The target is a [ribosomal protein bS18]-alanine N-acetyltransferase from Hyphomicrobiales: MDNVGTCFSCASKGDIEKILKIMRSGYHECWDKKFFLNSIKNKNSILYILKKRGCVVGFIAGMISEIDCDIVMMVIDIKSRQKGFGSLLLSNTLCALKGMGITNIYLEVAVNNIHAINLYEKIGFRKISTRKSYYKYNETMIDAALYQMANTKN

The starting design is an 87-residue minibinder: MKTKFEILAEQAFKAAEEALKKFGPGKLTEGDVYEAADKIAKDGLEFYFVSYQLIKLTRRLGILDLNSDSSQLFEYEKKYGIKFPKQ

The binder's third helix lies across target F35, M63 and an acidic patch of E66, D68 and D70. Its fourth helix and the preceding loop follow target residues S129 to K136, while its tail reaches toward target W31, V72 and E108. Nothing here is measured: all structures and binding effects are computational predictions.

In the first step, binder F74 rests against target Y135, K136 and M141. If we swap in F74M, does the binder hold on any differently?

Prediction: Not really. Methionine keeps only K136 of those partners, and contacts gained elsewhere may offset the loss. F74 stays.

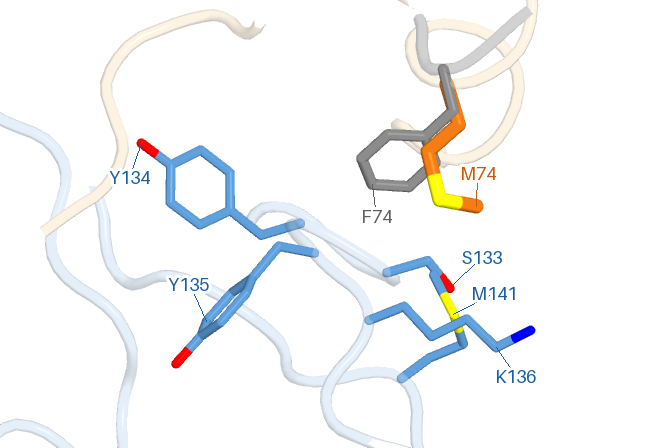
F74M, with the old side chain in gray, the new in orange, and target residues including Y135, K136 and M141 in blue. Dashes in these pictures mark polar contacts in a single prediction; the text follows the consensus of the predictions, so the two can differ.

Binder Y52 touches target M63, I64, S65 and D70, hydrogen bonding to all but I64. Would Y52V likely compromise the hold?

Prediction: Unlikely; it probably stays the same. Valine reaches only target M63, which suggests that the tyrosine's hydrogen bonds are dispensable. Y52 stays.

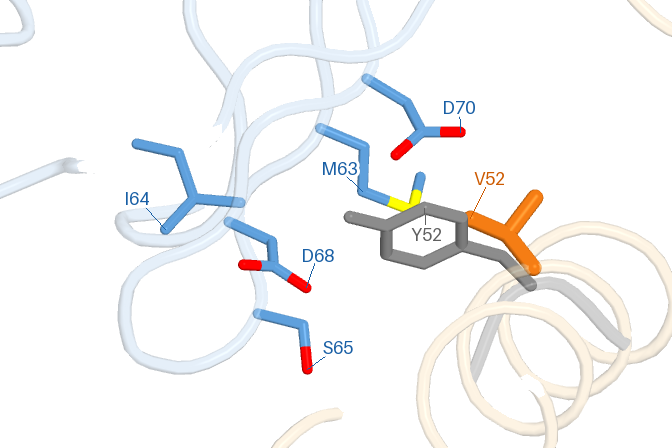
Y52V beside target M63, I64, S65 and D70.

In the binder's tail, K86 lies against target Y134 and Y135 and hydrogen bonds to the Y134 backbone. Is K86R a gain or a loss for binding, in your view?

Prediction: Seemingly a gain. Arginine makes the same contacts, so they do not explain the result, though its flat, charged end may suit aromatic neighbors. K86R is carried forward.

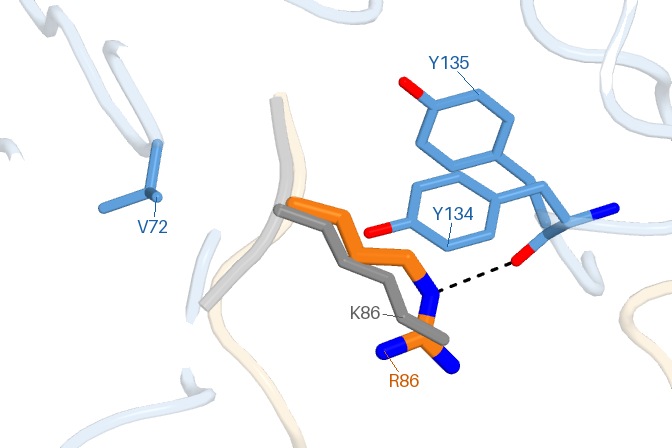
K86R near target V72, Y134 and Y135.

Binder L57, in the third helix, has no lasting contact with the target. Does L57I change the hold of the best design so far?

Prediction: No, much the same as before. Isoleucine finds no steady partner either, as might be expected of a similar side chain. L57 stays.

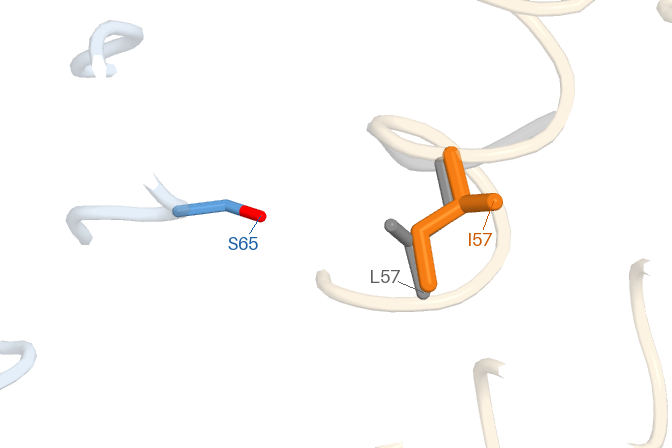
L57I with target S65.

Binder R86 now contacts target Y134 and Y135, with a hydrogen bond to the Y134 backbone. Would R86I likely compromise binding?

Prediction: Yes, it likely would. Isoleucine touches both tyrosines and target A110, but its side chain cannot hydrogen bond. The Y134 bond disappears, as do bonds from binder S68 and Q87, plausibly outweighing the added packing. R86 stays.

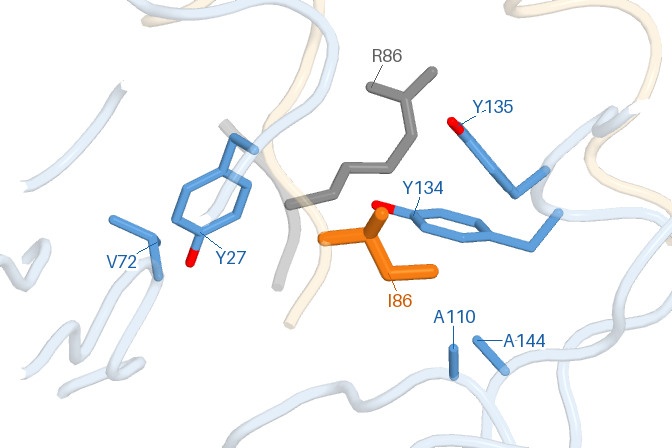
R86I among target A110, Y134 and Y135.

Next door, binder P85 nestles against target W31 and V72. Would you call P85D a gain or a loss?

Prediction: Seemingly a large loss. No reliable bound arrangement emerges, so new contacts cannot be read. Aspartate probably brings a charge into a greasy spot while removing proline's restraint on the tail. P85 stays.

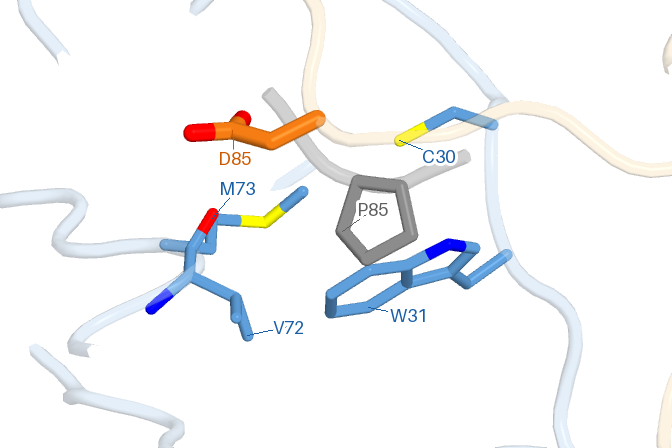
P85D with target C30, W31, V72 and M73.

Binder L45 leans on a target helix at F35 and N38. With L45I, does the binder hold on any differently?

Prediction: Not really. Isoleucine meets target K34 instead, apparently trading one patch of packing for a comparable one. L45 stays.

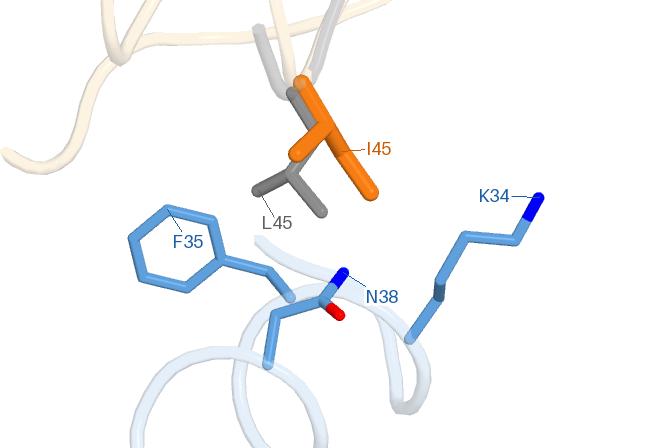
L45I beside target K34, F35 and N38.

Binder S71, in the fourth helix, only grazes target K132 and S133. Is S71Y likely to compromise the hold?

Prediction: Yes, probably. Tyrosine finds no steady partner, and the backbone hydrogen bond between binder S68 and target K132 is among those lost. The bulky ring may disturb how the neighboring binder loop meets the target. S71 stays.

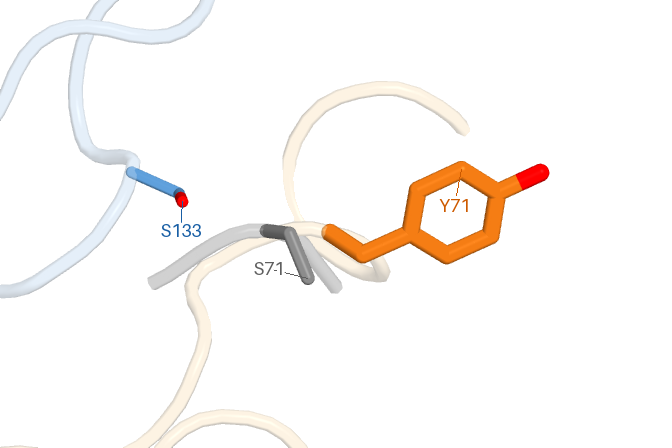
S71Y with target S133.

On the second helix, binder E30 forms a salt bridge with target R131. In your view, is E30Y a gain or a loss?

Prediction: Seemingly a large gain. Tyrosine lies against R131, and binder L66, D69 and S70 gain contacts with target L146, S133 and R131, respectively. An aromatic face may serve this arginine better than a salt bridge competing with water. E30Y joins the best design so far, giving E30Y+K86R.

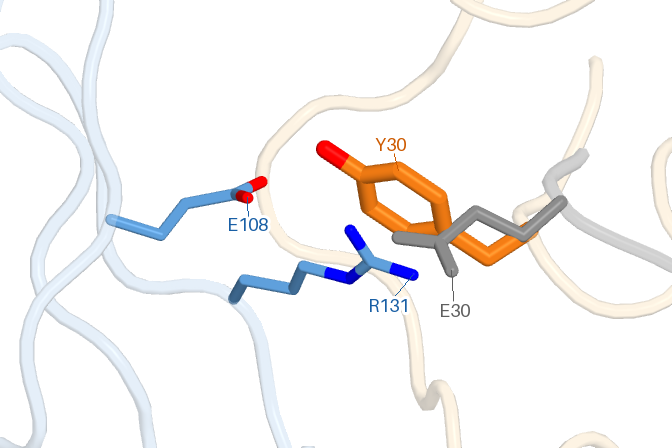
E30Y near target E108 and R131.

In that design, binder K56 touches and hydrogen bonds to target S65. If we swap in K56M, does the hold change?

Prediction: Yes, it holds on better. Methionine settles across target M63, I64, S65, D68, C69 and D70, and binder Q53 gains a hydrogen bond to the I64 backbone. Despite the nearby acids, a flexible nonpolar chain seems to fit these strands better. K56M is carried forward.

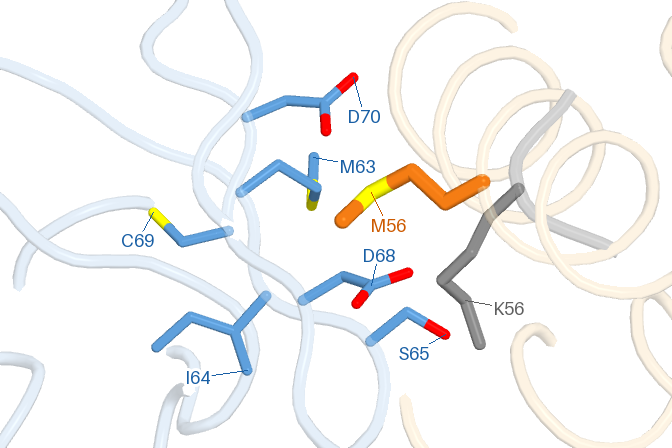
K56M with target M63 to S65 and D68 to D70.

Binder Y48 sits against the hydrophobic target residues W31, F35 and M63. Would Y48R likely compromise the hold?

Prediction: Unlikely; it probably stays level. Arginine keeps F35 and forms a salt bridge with target D32, perhaps making up for the lost packing. Y48 stays.

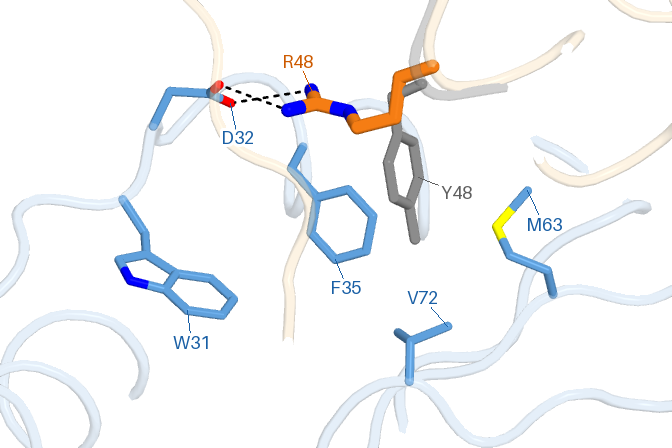
Y48R among target W31, D32, F35 and M63.

Binder Y52 now rests on target M63, D70 and V72. Would you judge Y52K a gain or a loss?

Prediction: Seemingly neither; a wash. Lysine gives up V72 but keeps the other partners and adds a salt bridge to D70, apparently an even exchange. Y52 stays.

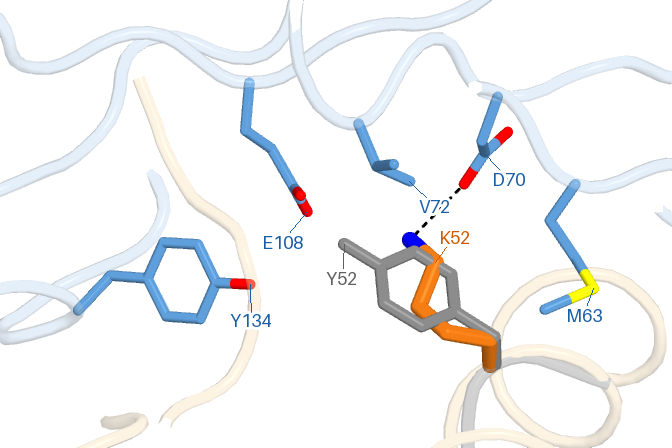
Y52K near target M63, D70 and V72.

Starting again from binder Y52 on target M63, D70 and V72, does Y52Q make the binder hold on any differently?

Prediction: Not really. Glutamine touches only M63. Every residue tried here keeps that contact, so it may be all this position needs to supply. Y52 stays.

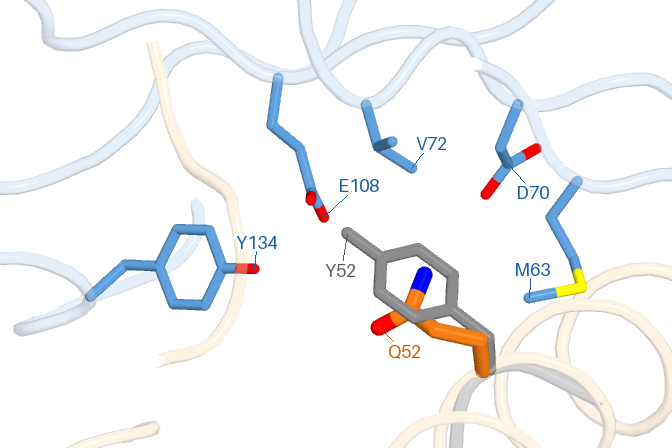
Y52Q beside target M63, D70 and V72.

Binder R60 forms salt bridges with target E66 and D68 and hydrogen bonds to the target S65 backbone. Would R60A likely compromise binding?

Prediction: Unlikely; the hold probably stays the same. Alanine merely brushes D68, suggesting that the charge pairs add little net benefit, perhaps because water satisfies them about as well. R60 stays.

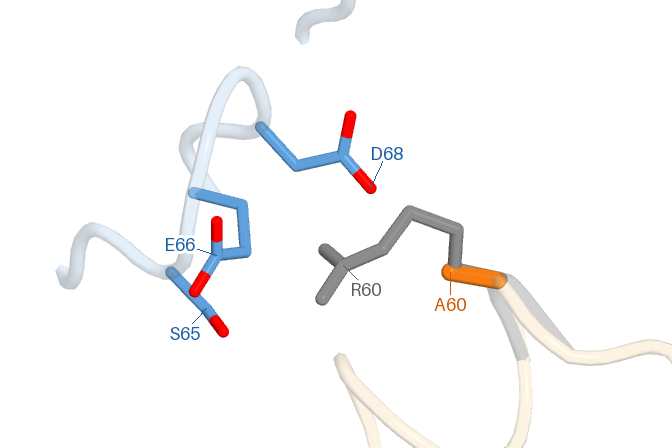
R60A with target S65, E66 and D68.

On the first helix, binder E6 lies against target K43 in a salt bridge. Is E6F a gain or a loss, in your view?

Prediction: Seemingly neither. Phenylalanine makes no lasting target contact, so this salt bridge also appears expendable. E6 stays.

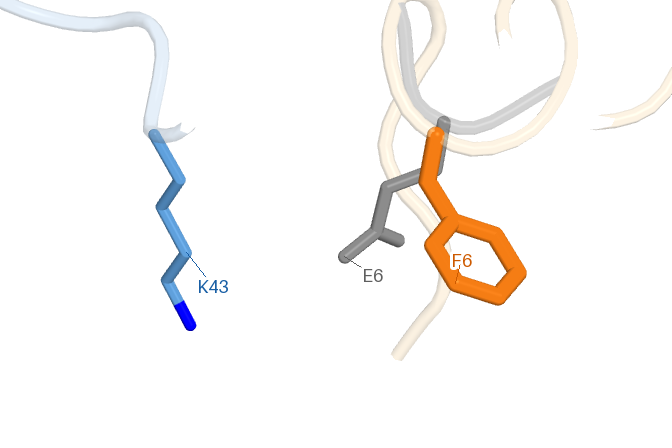
E6F with target K43.

The best design overall is E30Y+K56M+K86R, predicted to bind far better than the start, with a confidently modelled interface: MKTKFEILAEQAFKAAEEALKKFGPGKLTYGDVYEAADKIAKDGLEFYFVSYQLIMLTRRLGILDLNSDSSQLFEYEKKYGIKFPRQ

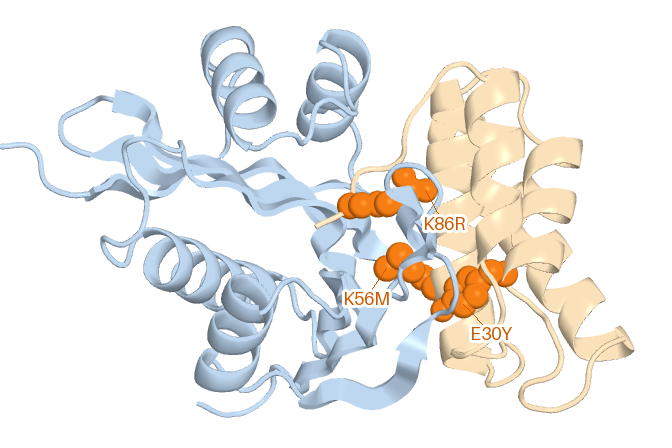
The final complex, with the target in pale blue, the binder in pale orange and the side chains changed by E30Y+K56M+K86R as orange spheres.

For this target, the predictions favor an aromatic side chain at binder position 30 against target R131, and a flexible nonpolar one at 56 across the strands bearing target M63 and D70. In the binder's tail, they favor proline at 85 against target W31 and V72, followed by arginine at 86 beside target Y134 and Y135.

Binder positions 45, 48, 52 and 74 add packing but tolerate the replacements tried, and the salt bridges from positions 6 and 60 each appear optional. The predictions argue against an acid at 85, a branched nonpolar residue at 86, and a bulky ring at 71, beside the stretch where the binder's backbone pairs with that of target K132.